The target is methylated-DNA--protein-cysteine methyltransferase, a DNA repair protein that moves a methyl group from a damaged base onto one of its own cysteines.

Target sequence: MINSTYYSSPIGEILLVSKDNNLIGAWFEGQKHFLSTINEELMENEDEILFKAKSWLSRYFSGEKPNINELDLKPEGTDFRCDVWHILCEIPYGETVTYKEIADKIAQKRGIDKMSAQAVGGAVGHNPISIIIPCHRVVGSDGSLTGYAGGLDKKIFLLKHENPEF

The binder is a nanobody, starting as: QVQLVESGGGLVQPGGSLRLSCAASGITLDLVFTGWYRQAPGKQRELVARSFGDRYTNYADSVKGRFTISRDNDKSTVYLQMNSLKPEDTAVYYCNIAYVNRETLKAEDSWGQGTQVTVSS

The target's site includes a helical stretch from Leu152 to His161, a loop from Asp142 to Thr146, the strands and loop from Ser8 to Glu13, and Phe166. Numbering is sequential along each chain and follows no antibody scheme.

Every structure and binding change here comes from computer prediction, and none is measured. Each candidate is compared with the parent sequence, the best design so far.

## Candidate 1: position 56

The first mutation is alanine in place of Tyr56, in the binder's CDR2 loop. The tyrosine lies against the target's Pro10, Phe157 and His161, and hydrogen-bonds to that histidine. With alanine, the modelled complex seems far more loosely bound. No reliable binding arrangement emerges, probably because a methyl group cannot cover the surface the ring did.

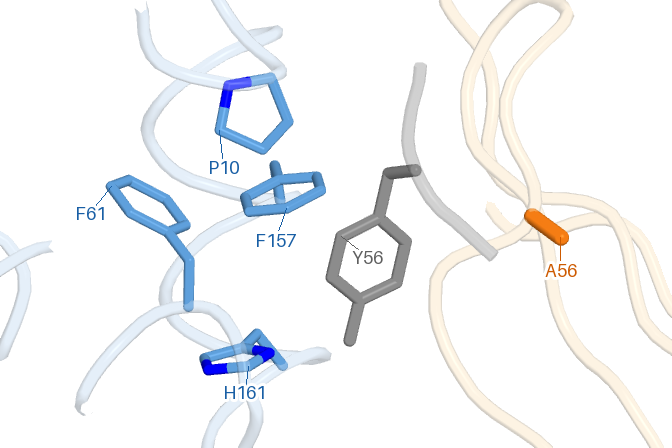
Alanine in place of Tyr56, overlaid on the parent's pose near target Pro10, Phe157 and His161, with the old side chain gray, the new orange and the target blue. Throughout, dashed lines are the polar contacts of just the one model drawn; the discussion ignores those that don't recur across predictions.

## Candidate 2: position 106

Next comes histidine in place of CDR3's Lys106, which rests on target residues Asp142 to Ser144 and hydrogen-bonds to the Asp142 backbone. This renders the binder about as sticky as before in the prediction. Histidine keeps those contacts and adds a bond to the Ser144 backbone, so lysine's charge appears dispensable. The parent keeps lysine.

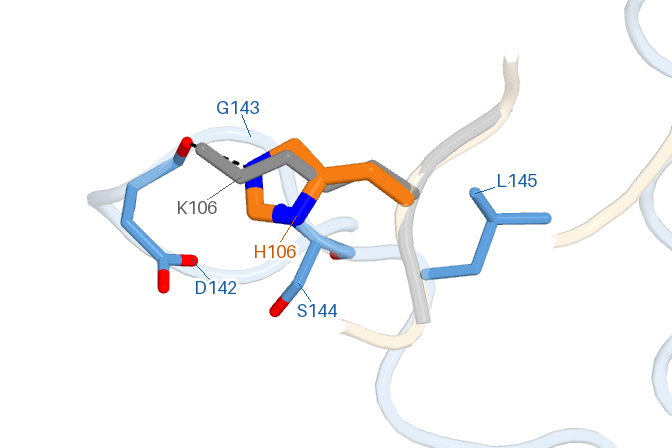
Histidine in place of Lys106, beside target Asp142 to Leu145.

## Candidate 3: positions 50 and 99

This candidate has lysine in place of Arg50 (CDR2) and tryptophan in place of Tyr99 (CDR3). The arginine hydrogen-bonds to the backbone of target Lys160, while the tyrosine only grazes target Ile156. With both mutations, the binder is predicted to underperform the parent sequence. Lysine loses the bond, and tryptophan remains peripheral. Either could be responsible.

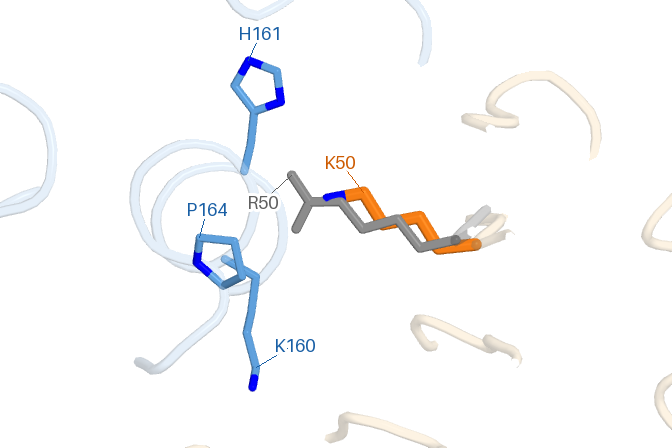
Lysine in place of Arg50, near target Lys160, His161 and Pro164.

## Candidate 4: position 31

Here aspartate stands in place of CDR1's Leu31, which leans on the target's Asp153. Judged against the parent, the predicted hold is neither firmer nor looser. Aspartate keeps the contact but brings two negative charges together. Perhaps a better polar match offsets the repulsion. Leucine stays.

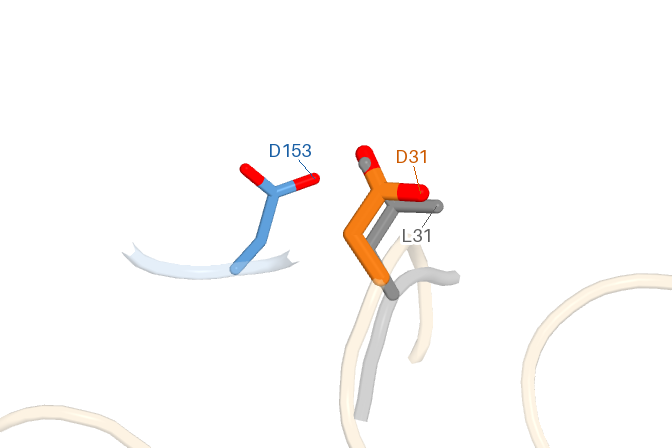
Aspartate in place of Leu31, beside target Asp153.

## Candidate 5: position 50

Now the binder has threonine in place of Arg50, the partner of the target's Lys160 backbone. It is predicted to bind about as well as the parent. Threonine makes no lasting target contact, while the binder's Tyr37 gains a hydrogen bond to the backbone of target Pro164. The arginine's bond thus looks replaceable, though the parent is unchanged.

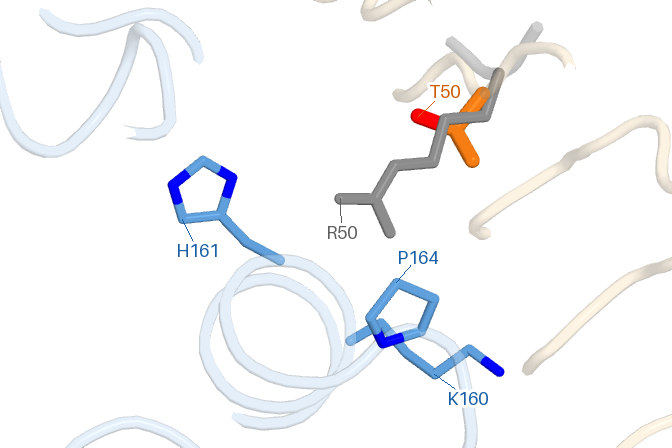
Threonine in place of Arg50, with target Lys160, His161 and Pro164.

## Candidate 6: position 105

The mutation is isoleucine in place of CDR3's Leu105, which touches target Thr146 and shares a backbone hydrogen bond with target Leu145. Should the binder carry it, affinity is expected to hold roughly steady. Both contacts survive, as seems reasonable for an equally large, greasy side chain. Leucine is retained.

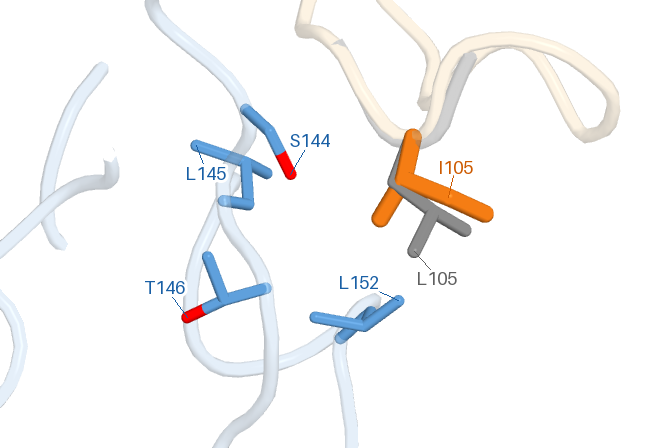
Isoleucine in place of Leu105, near target Leu145, Thr146 and Leu152.

## Candidate 7: position 52

This time leucine is in place of CDR2's Phe52, whose ring nestles against the target's Ile11 and Phe157. With leucine, the modelled complex seems much more loosely bound. The prediction settles on no convincing pose, suggesting that this patch needs a broad, flat ring as well as hydrophobicity.

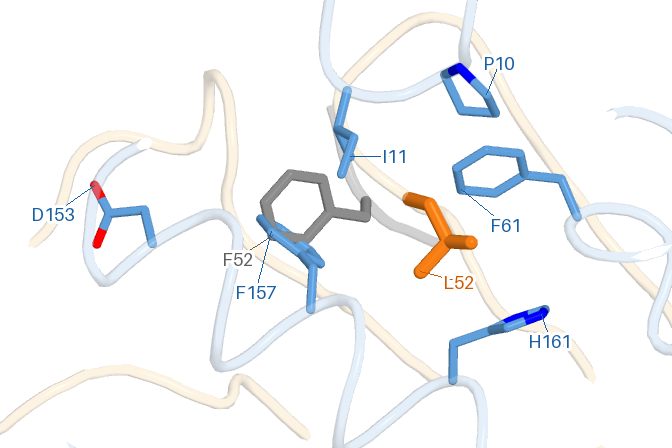
Leucine in place of Phe52, with target residues including Ile11 and Phe157.

## Candidate 8: position 98

CDR3 receives leucine in place of Ala98, which touches the target's Lys160. In the prediction, this makes the binder stickier. Leucine reaches target Ile156 as well, probably filling space that alanine left open.

The gain comes despite polar losses. The binder's Tyr56 loses its hydrogen bond to His161, and its Asp109 loses a salt bridge to Lys160. Its Arg50 gives up the bond to Lys160 and sits near that residue's positive charge. This candidate becomes the parent sequence.

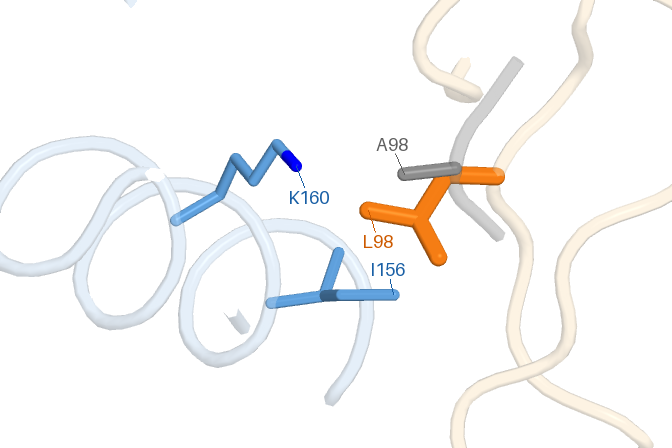
Leucine in place of Ala98, beside target Ile156 and Lys160.

## Candidate 9: position 99

Glutamate now appears in place of the binder's Tyr99, which merely brushes target Ile156. With it, the binder is predicted to underperform the parent. Glutamate touches Ile156 just as lightly, so the contacts do not explain the drop. Tyrosine stays.

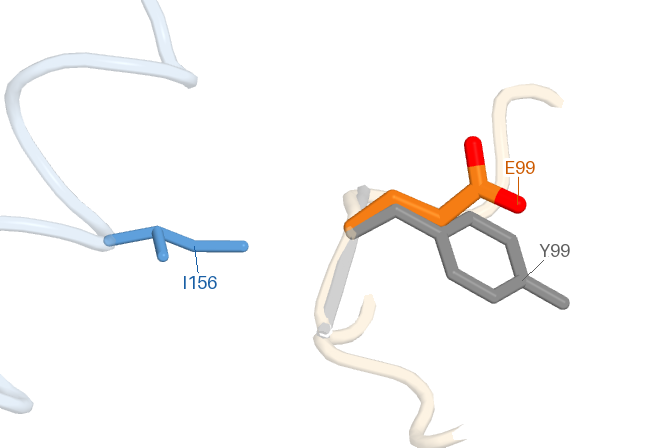
Glutamate in place of Tyr99, near target Ile156.

## Candidate 10: positions 56 and 99

This binder has threonine in place of Tyr56 and arginine in place of Tyr99. The first tyrosine covers target Pro10 and Phe157, and the second skims Ile156. Against the parent, the predicted hold is far looser. Threonine has no persistent target contact, and arginine stays marginal. The binder's Arg55 also loses a hydrogen bond to target Ser8 and a salt bridge to Glu13. Losing the ring at 56 is a plausible cause, given candidate 1, but arginine may contribute.

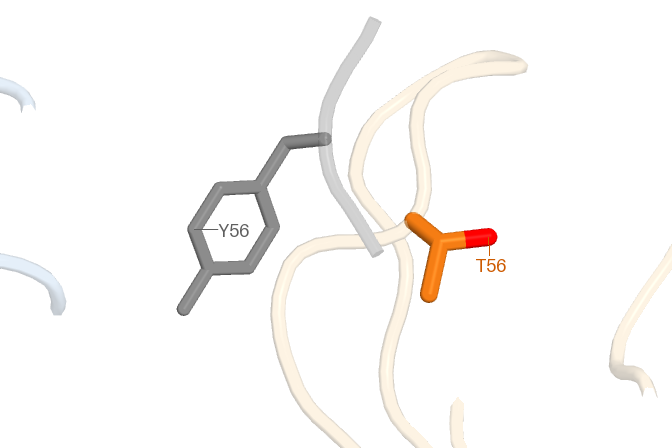
Threonine in place of Tyr56, with the parent overlaid on the new pose and no target residue near enough to draw.

## Candidate 11: positions 100 and 106

CDR3 takes leucine in place of Val100 and histidine in place of Lys106. Valine contacts the target's Leu152 and Ile156, and lysine lies along its Asp142 loop. The pair is predicted to bind better than the parent. Leucine keeps valine's partners, perhaps fitting them more fully, and histidine again adds a bond to the Ser144 backbone. Histidine alone was neutral in an earlier parent, which hints at leucine, but leucine is never tested alone. Both are carried forward.

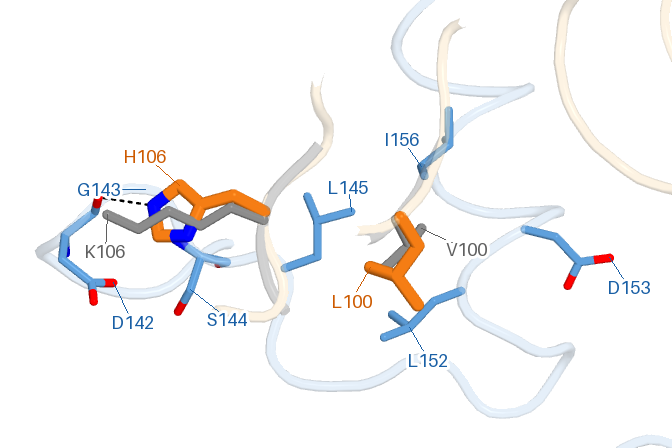
Leucine in place of Val100 and histidine in place of Lys106, with target Asp142 to Leu145, Leu152 and Ile156.

## Candidate 12: positions 31 and 98

The mutations are isoleucine in place of Leu31, which touches target Asp153, and serine in place of Leu98, which now contacts target Ile156, Lys160 and Phe166. Should the binder carry both, its predicted affinity falls. Isoleucine hardly reaches Asp153, and serine keeps only Lys160, hydrogen-bonding to it. The binder's Arg50 gains bonds to the target backbone, but its Phe33 loses Ile156 and its Phe52 loses Asp153. Lost packing probably outweighs the new bonds, though the mutations' effects cannot be separated.

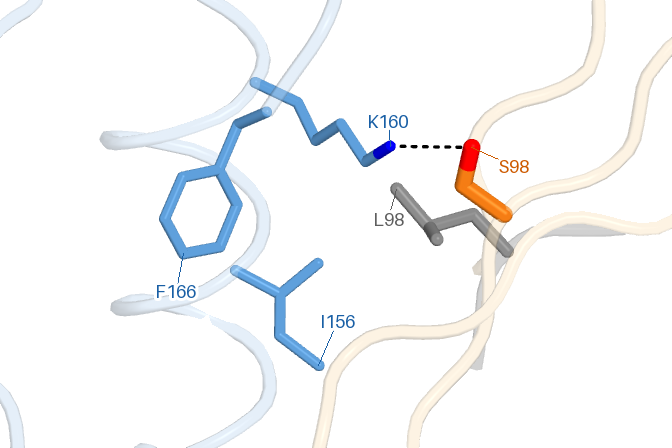
Serine in place of Leu98, with target Ile156, Lys160 and Phe166.

## Candidate 13: position 31

Here asparagine is in place of the binder's Leu31, the neighbour of target Asp153. With asparagine, the modelled complex seems more tightly bound. The contact is the same, with no new hydrogen bond to explain the gain. A neutral amide may suit the carboxylate better than either greasy leucine or negative aspartate. Asn31 joins the parent sequence.

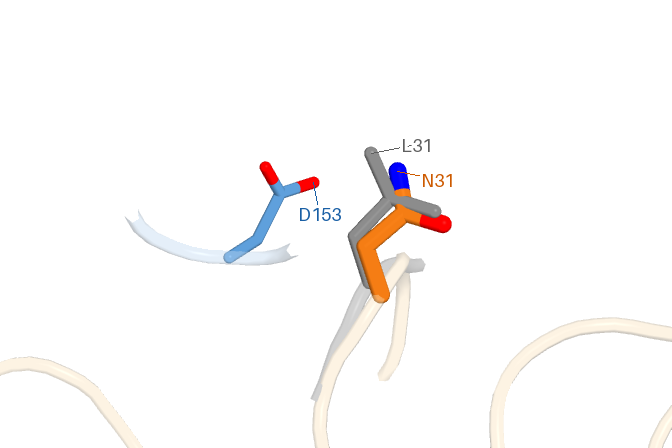
Asparagine in place of Leu31, beside target Asp153.

## Candidate 14: positions 33 and 56

This candidate has leucine in place of CDR1's Phe33 and tryptophan in place of Tyr56. Phe33 spans the target's Ile156, Phe157 and Lys160, while Tyr56 meets Pro10 and Phe157. Together they render the binder far less sticky in the prediction. Leucine misses Ile156, tryptophan keeps both partners, and the binder's Phe52 loses target Asp153. The smaller residue at 33, the bulkier ring at 56, or both may spoil the fit.

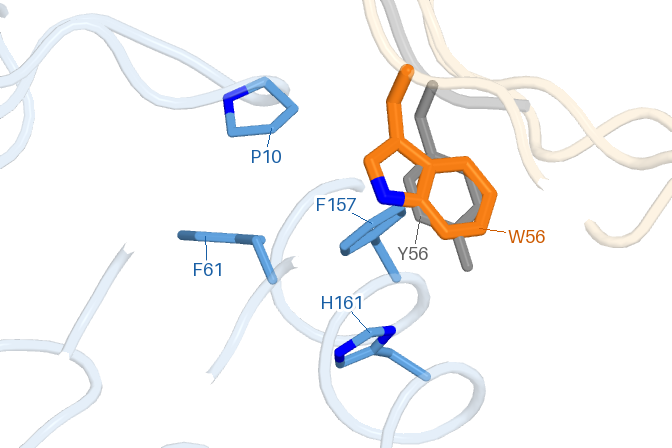
Tryptophan in place of Tyr56, near target Pro10, Phe157 and His161.

## Candidate 15: position 105

The binder has threonine in place of Leu105, which touches target Thr146 and pairs backbones with Leu145. With threonine, it is predicted to underperform the parent. The backbone pairing persists, and threonine bonds to the Thr146 backbone and touches target Leu152. However, it no longer packs against Thr146, and the binder's His106 stops packing against Asp142. Since isoleucine was tolerated, hydrophobic bulk seems to matter here.

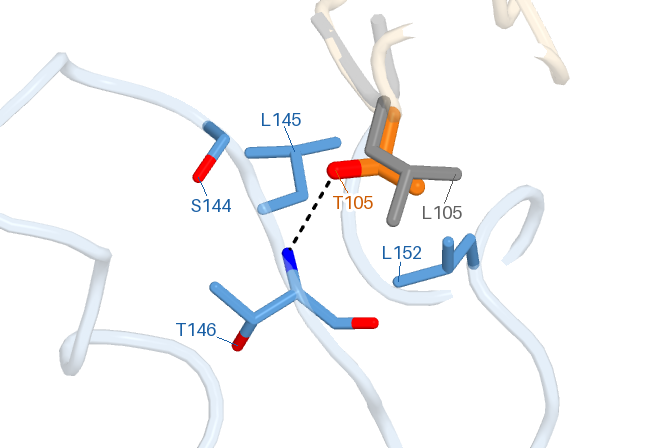
Threonine in place of Leu105, near target Leu145, Thr146 and Leu152.

## Candidate 16: positions 33 and 98

Here isoleucine is in place of Phe33 and glutamate in place of Leu98. Both old residues press on the target's Ile156 and Lys160, with Phe33 also meeting Phe157 and Leu98 meeting Phe166. Judged against the parent, the predicted hold is far looser, and no dependable pose is found. Removing a ring and putting a charge beside hydrophobic residues could each be costly.

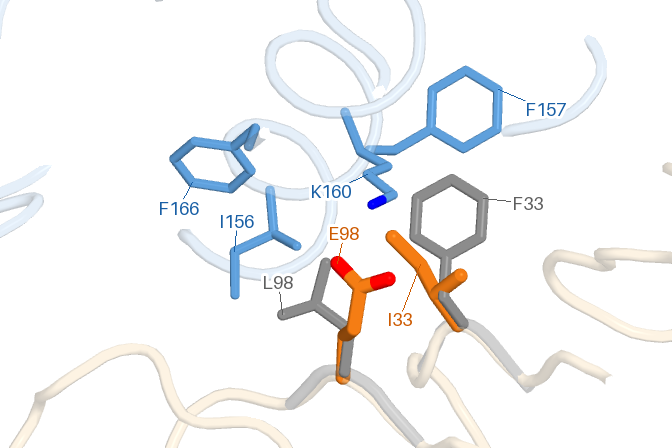
Isoleucine in place of Phe33 and glutamate in place of Leu98, overlaid on the parent's pose near target Ile156, Phe157, Lys160 and Phe166.

## The final design

The best design is candidate 13, carrying Asn31, Leu98, Leu100 and His106. It is predicted to bind far better than the starting nanobody, with a confidently modelled interface.

Final sequence: QVQLVESGGGLVQPGGSLRLSCAASGITLDNVFTGWYRQAPGKQRELVARSFGDRYTNYADSVKGRFTISRDNDKSTVYLQMNSLKPEDTAVYYCNILYLNRETLHAEDSWGQGTQVTVSS

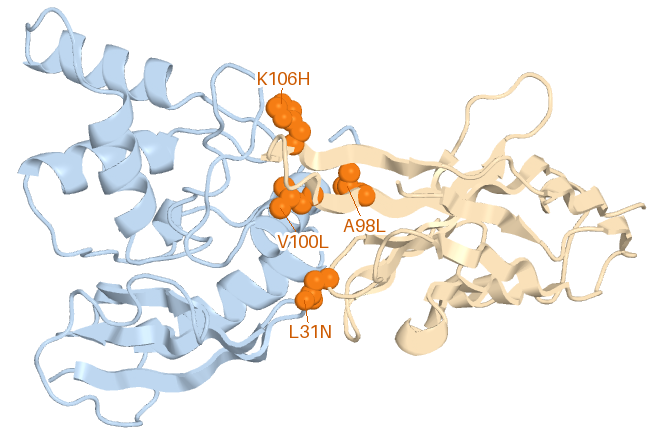
The final complex, with the target pale blue, the binder pale orange and the mutated side chains as orange spheres.

The predictions favor a binder that covers the target's hydrophobic surface closely. Phe52 and Tyr56 should stay around the target's Pro10, Ile11 and Phe157. Phe33 also looks worth keeping, although it is only ever mutated alongside another residue. Leucine at 98 suits target Ile156, Lys160 and Phe166, with leucine at 100 alongside on Leu152 and Ile156.

Along the target's Asp142 to Thr146 loop, the predictions favor leucine or isoleucine at binder position 105 and a hydrogen-bond donor such as histidine at 106. Neutral, polar asparagine is preferred at 31, and tyrosine is best left at 99. They discourage shrinking the aromatic residues or trading hydrophobic packing for small polar or charged side chains, even when that adds hydrogen bonds.